Student: The target is a DUF4826 domain-containing protein from Pseudomonadota, possibly just one domain of it: MTQPQAMSQEEMTQWVRAQFQRANKHLAENGVIFDSVVTEECRYLAPYVAVWKIKSLDNKFYWVISGDLPCDYMPYESENSARDALRRFSFKWQLKAQEIEESNNLDNTQKQFAEMLVTRAEGLYALYNQQDLWTEIKGGKA

The starting design is a 77-residue minibinder: MKILSAKQFFRLFKRLMRRYYKDFKGDPYEFAEEVLDLLFSAGIKKIDPENQELIKKFIKKFKEYFKENGKLYLLKR

How does it sit?

Tutor: Structures and binding outcomes here are computational estimates, and none has been measured. The binder's first two helices lie against a helical face of the target. Binder Leu16, Tyr20, Val35 and Leu38 surround target Phe91, while Leu12 rests on target Leu95 and Gln98. Nearby, binder Arg11, Arg15 and Arg19 pair with target Glu102, Glu101 and Glu122, respectively. This design is our initial reference, the running best that each round modifies and is compared with.

Student: What does Leu16Asn do in helix 1?

Tutor: It is predicted to bind worse. Leucine packs against target Phe91 and Gln94, whereas the variant has no reliable pose. A polar amide probably makes a poor partner for that aromatic ring.

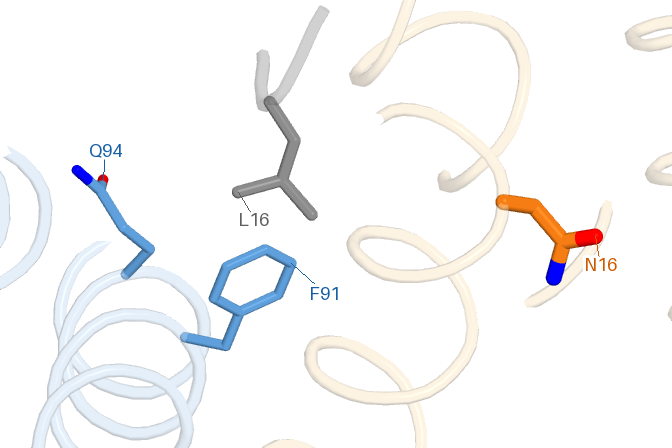
Leu16Asn overlaid on the earlier pose near target Phe91 and Gln94, with the old side chain gray, the new orange and target residues blue. Throughout, dashed lines are the polar contacts of just the one model drawn; the discussion ignores those that don't recur across predictions.

Student: And Leu16Phe with Phe31Leu and Leu38Val?

Tutor: The variant ranks lower. Leu16 and Leu38 flank target Phe91 in the reference, and Phe31 grazes target Tyr125. All stay hydrophobic, so shape may matter, but with no dependable pose the cause is unresolved.

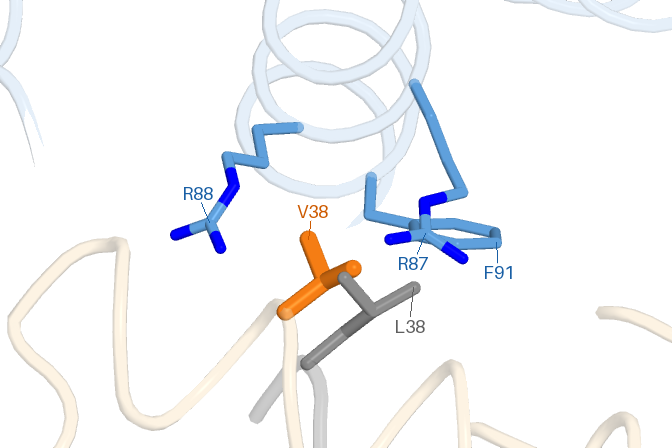
Leu38Val beside target Arg87, Arg88 and Phe91.

Student: What about Arg15Glu in helix 1?

Tutor: Predicted binding is weaker. Arginine hydrogen-bonds to target Gln94 and forms a salt bridge with Glu101. The variant's placement is uncertain, but glutamate would plausibly turn that attraction into repulsion.

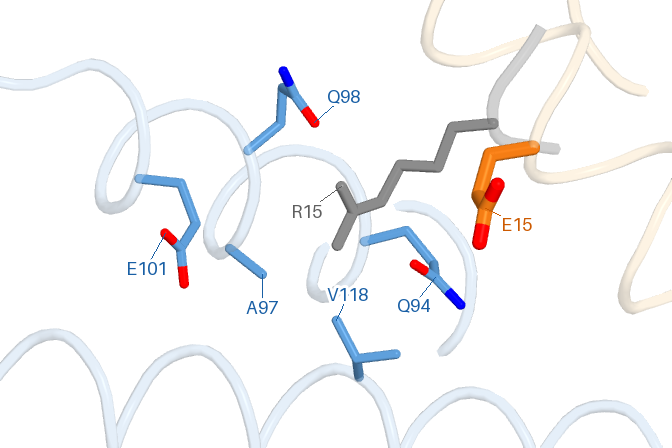
Arg15Glu near target Gln94, Gln98 and Glu101.

Student: How do Gln8Glu and Glu34Arg fare together?

Tutor: They rank lower, without a convincing pose. In the reference, Gln8 makes a backbone hydrogen bond with target Gln98, and Glu34 pairs with target Arg87. Either substitution could bring like charges together, since the target is acidic near Gln98.

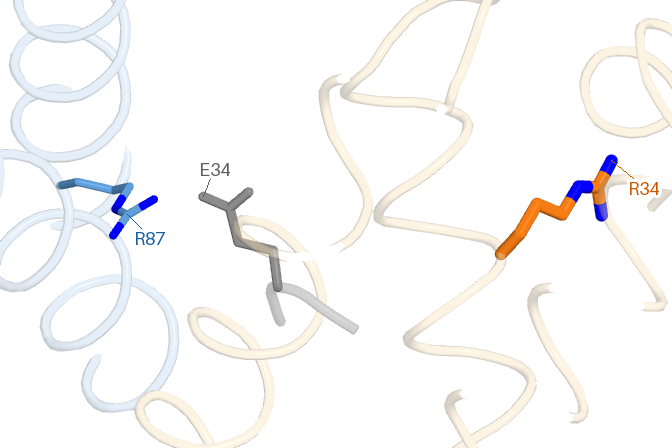
Glu34Arg overlaid on the earlier pose beside target Arg87.

Student: What happens with Leu12Phe and Leu38Phe, one in each contacting helix?

Tutor: This design is predicted to bind better and becomes the reference. Phe12 keeps target Leu95 and Gln98 and also reaches Phe91 and Gln94. Phe38 stays on target Phe91, trading Arg87 for Arg88 and Lys92. Binder Phe31 now meets Phe91 too, and Asp37 pairs with target Arg88, although Glu34 loses its salt bridge. The larger rings seem to cover this patch more fully, but their contributions cannot be separated.

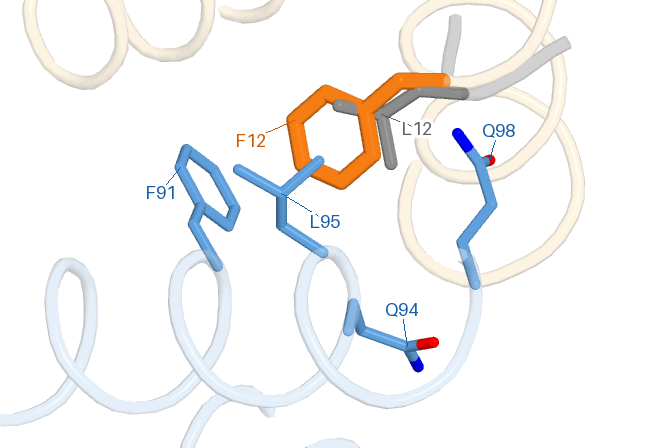
Leu12Phe against target Phe91, Gln94, Leu95 and Gln98.

Student: And Phe12Asn, Leu16Gln and Val35Ala?

Tutor: Predicted binding is far weaker, and no pose is trustworthy. All the original side chains touch target Phe91, so making them polar or smaller probably strips away its hydrophobic cover.

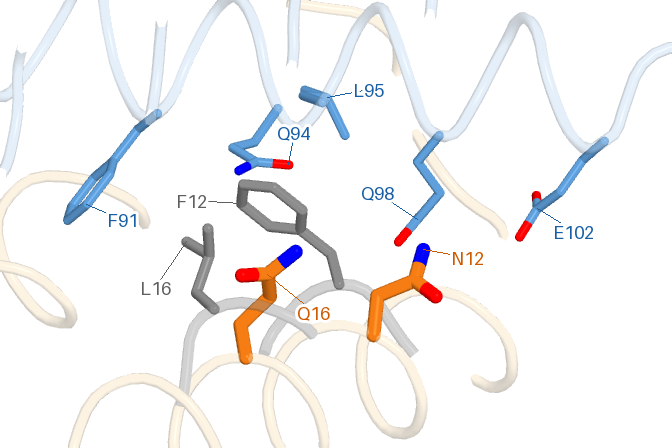
Phe12Asn and Leu16Gln overlaid on the earlier pose near target Phe91, Gln94 and Leu95.

Student: What of Arg19Asn with Ile59Val?

Tutor: The pair ranks lower. Arg19 packs against target Val118 and pairs with Glu122; asparagine instead hydrogen-bonds to target Gln94. That exchange may cost something here, but position 59, in helix 3 and off the interface, could also matter through the fold.

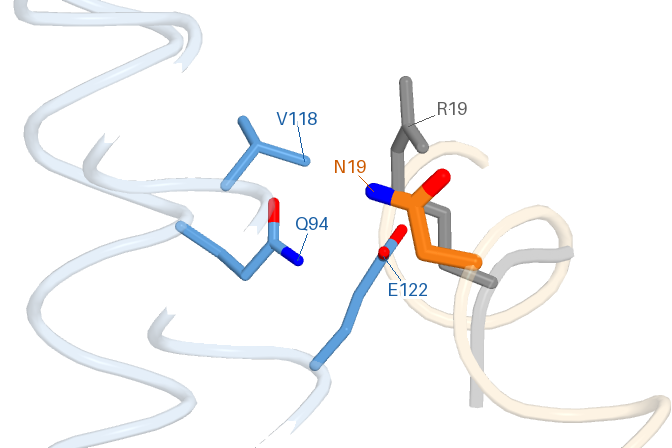
Arg19Asn among target Gln94, Val118 and Glu122.

Student: How about Phe12Leu, Tyr20Asn and Phe31Leu?

Tutor: The variant is predicted to bind far worse and cannot be placed reliably. It removes rings that all contact target Phe91, along with Tyr20's hydrogen bonds to target Ser90, Gln94 and the Ala121 backbone. Which loss matters most is unclear.

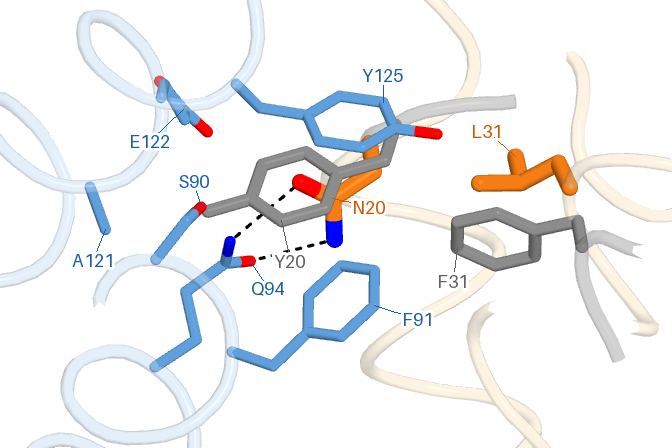
Tyr20Asn and Phe31Leu near target Ser90, Phe91, Gln94 and Tyr125.

Student: What does Glu30Lys do in helix 2?

Tutor: It ranks higher and is carried forward. Glutamate has no stable target contact, and lysine only brushes target Tyr128 and Asn129. Elsewhere, binder Asp23 gains a hydrogen bond to Asn129 and Glu34 settles against Tyr128, while Phe31 leaves target Phe91. The benefit may therefore be indirect.

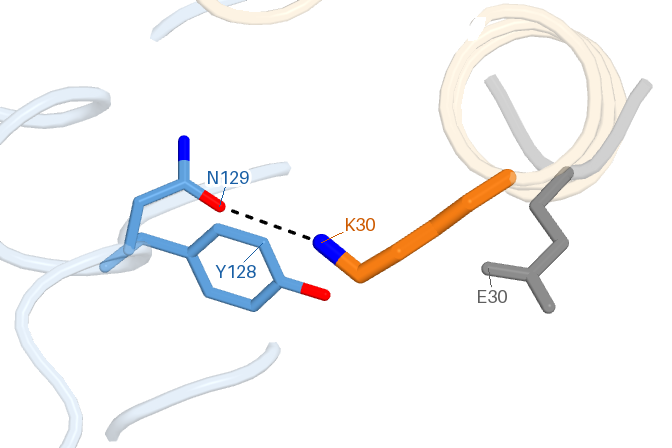
Glu30Lys near target Tyr128 and Asn129.

Student: And Met1Ser with Ile44Asn, both in loops?

Tutor: Predicted binding is stronger, making this the reference. Neither position steadily touches the target, before or after. Binder Ala42 gains packing and a backbone hydrogen bond with target Glu77, while Asp23 loses its bond to target Asn129. The loop may settle differently, but the contacts give no direct explanation.

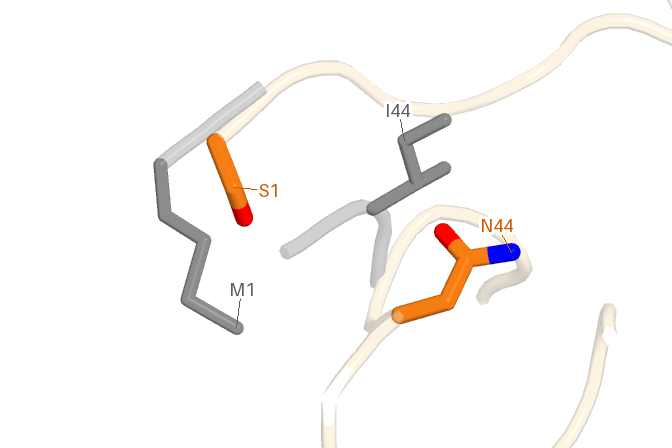
Met1Ser and Ile44Asn, with the old binder overlaid on the new pose and no target residue near enough to draw.

Student: What about Lys30Asn, Glu34Asp and Phe38Ile in helix 2?

Tutor: They rank far lower, leaving no credible pose. In the reference, Lys30 is peripheral, Glu34 hydrogen-bonds to target Tyr125 and Tyr128, and Phe38 spans target Arg88, Phe91, Lys92 and Leu95. Shorter side chains might fail to reach these partners, though no single substitution can be blamed.

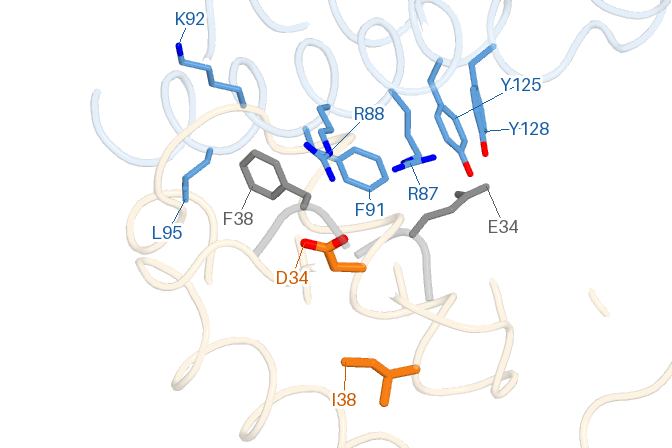
Glu34Asp and Phe38Ile overlaid on the earlier pose near target Phe91, Leu95, Tyr125 and Tyr128.

Student: How does Asp23Ile in helix 1 fare?

Tutor: It is predicted to bind far worse, with no clear placement. Aspartate simply rests against target Tyr125, which hardly explains so large a drop. Perhaps its charge or compact shape suits this spot.

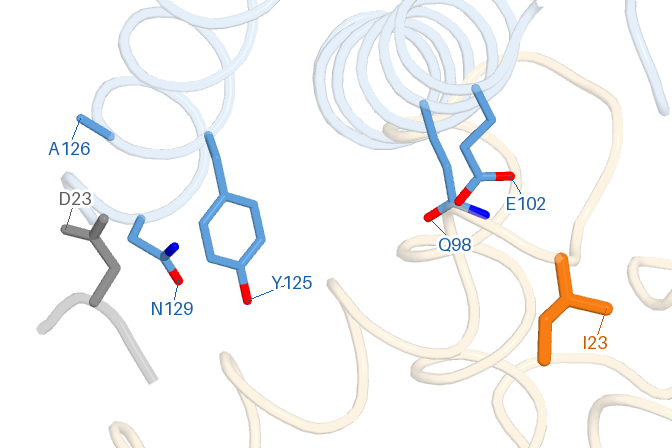
Asp23Ile overlaid on the earlier pose near target Tyr125, Ala126 and Asn129.

Student: And Arg19Tyr with Asp23Gln?

Tutor: Predicted binding is much weaker, and the pose is uncertain. Tyrosine cannot reproduce Arg19's salt bridge with target Glu122, and glutamine puts a longer, neutral side chain where Asp23 meets target Tyr125. Either could be responsible.

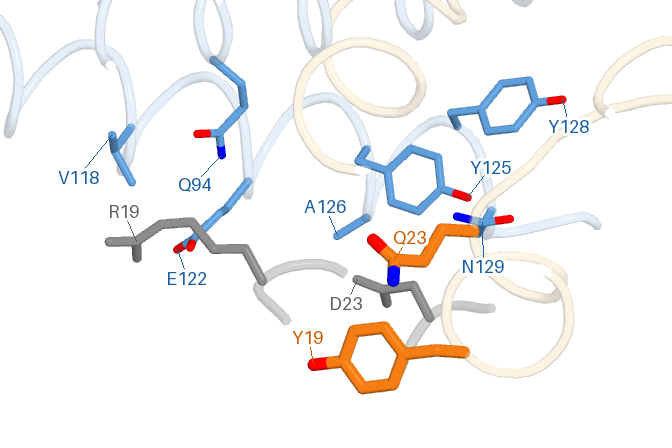
Arg19Tyr and Asp23Gln overlaid on the earlier pose near target Val118, Glu122 and Tyr125.

Student: What happens with Leu16Val, Tyr20Ser and Lys63Val?

Tutor: This combination ranks higher and takes over as the reference. Val16 preserves leucine's packing against target Phe91 and Gln94. Ser20 keeps a hydrogen bond to Gln94 and contact with target Tyr125, giving up tyrosine's other partners. Binder Phe31 returns to Phe91 and Asp23 meets target Ala126, though Arg15 stops hydrogen-bonding to Gln94. Smaller side chains may let the helices settle better, but position 63, off the interface in helix 3, could contribute too.

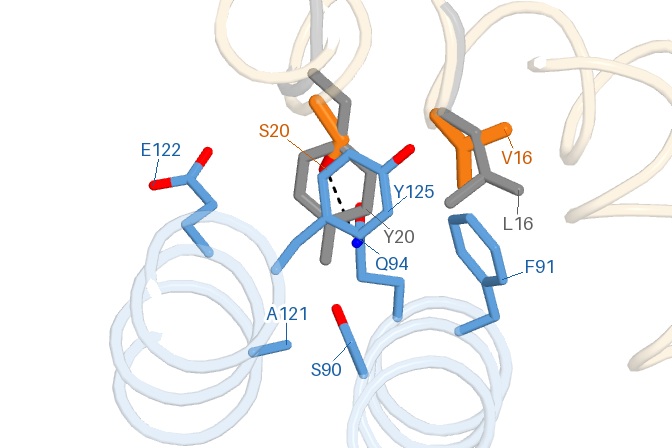
Tyr20Ser and Leu16Val near target Phe91, Gln94 and Tyr125.

Student: What about Asp37Thr in helix 2?

Tutor: It ranks far lower and yields no dependable pose. Aspartate forms salt bridges with target Arg87 and Arg88. Neutral threonine cannot, which is the likely reason.

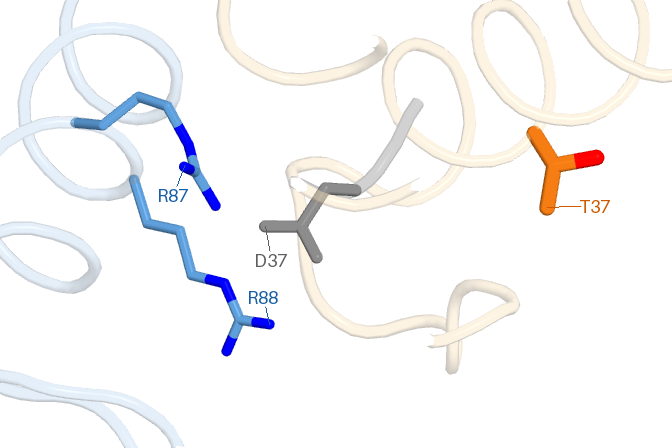
Asp37Thr overlaid on the earlier pose beside target Arg87 and Arg88.

Student: And Arg19Asn with Ala42Glu and Gln52Ile?

Tutor: The design is predicted to bind better and becomes the reference. Asn19 gives up target Val118 and the Glu122 salt bridge, but still touches Glu122 and hydrogen-bonds to target Gln94. Glu42 keeps alanine's contacts with target Glu77, and position 52 stays off the interface. Arg19Asn also appeared in a lower-ranking round, so the accompanying substitutions or the altered background probably matter.

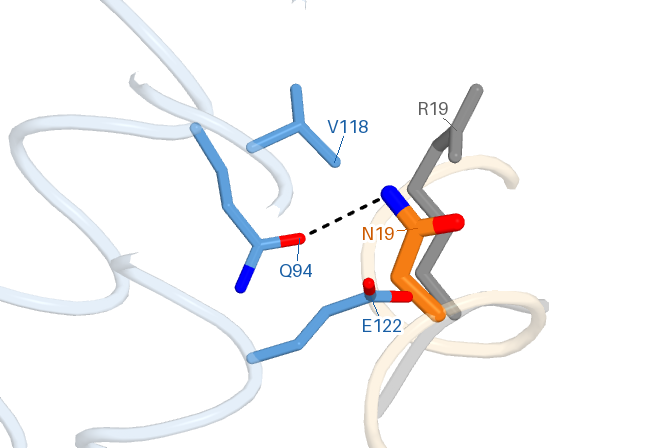
Arg19Asn beside target Gln94, Val118 and Glu122.

Student: Which design is best overall?

Tutor: That one, which ranks far above the start and has a confidently predicted interface: SKILSAKQFFRFFKRVMRNSYKDFKGDPYKFAEEVLDFLFSEGNKKIDPENIELIKKFIKKFVEYFKENGKLYLLKR

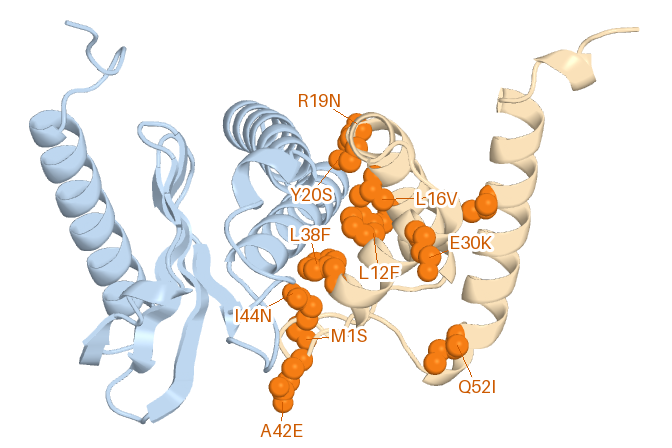
The final complex, with the target pale blue, the binder pale orange and side chains differing from the start as orange spheres.

Student: What does this target want from a binder?

Tutor: The predictions favor a hydrophobic cover over target Phe91 and Leu95: phenylalanines at binder positions 12, 31 and 38, with compact aliphatic residues at 16 and 35. Beside it, small polar side chains at 19 and 20 can hydrogen-bond to target Gln94, and Glu34 reaches target Tyr125 and Tyr128. Much of this evidence comes from combined substitutions.

They also favor complementary charges: binder Asp37 facing target Arg87 and Arg88, and binder Arg11, Arg15 and Lys22 facing target Glu102, Glu101 and Glu122, respectively. Single substitutions support Arg15 and Asp37, as well as Asp23 and Lys30, whose roles are less clear.

The predictions argue against polar residues at 16, reversing the charge at 15, neutralizing 37, replacing Asp23 with isoleucine, and thinning the cover over target Phe91 at 12, 31 or 38.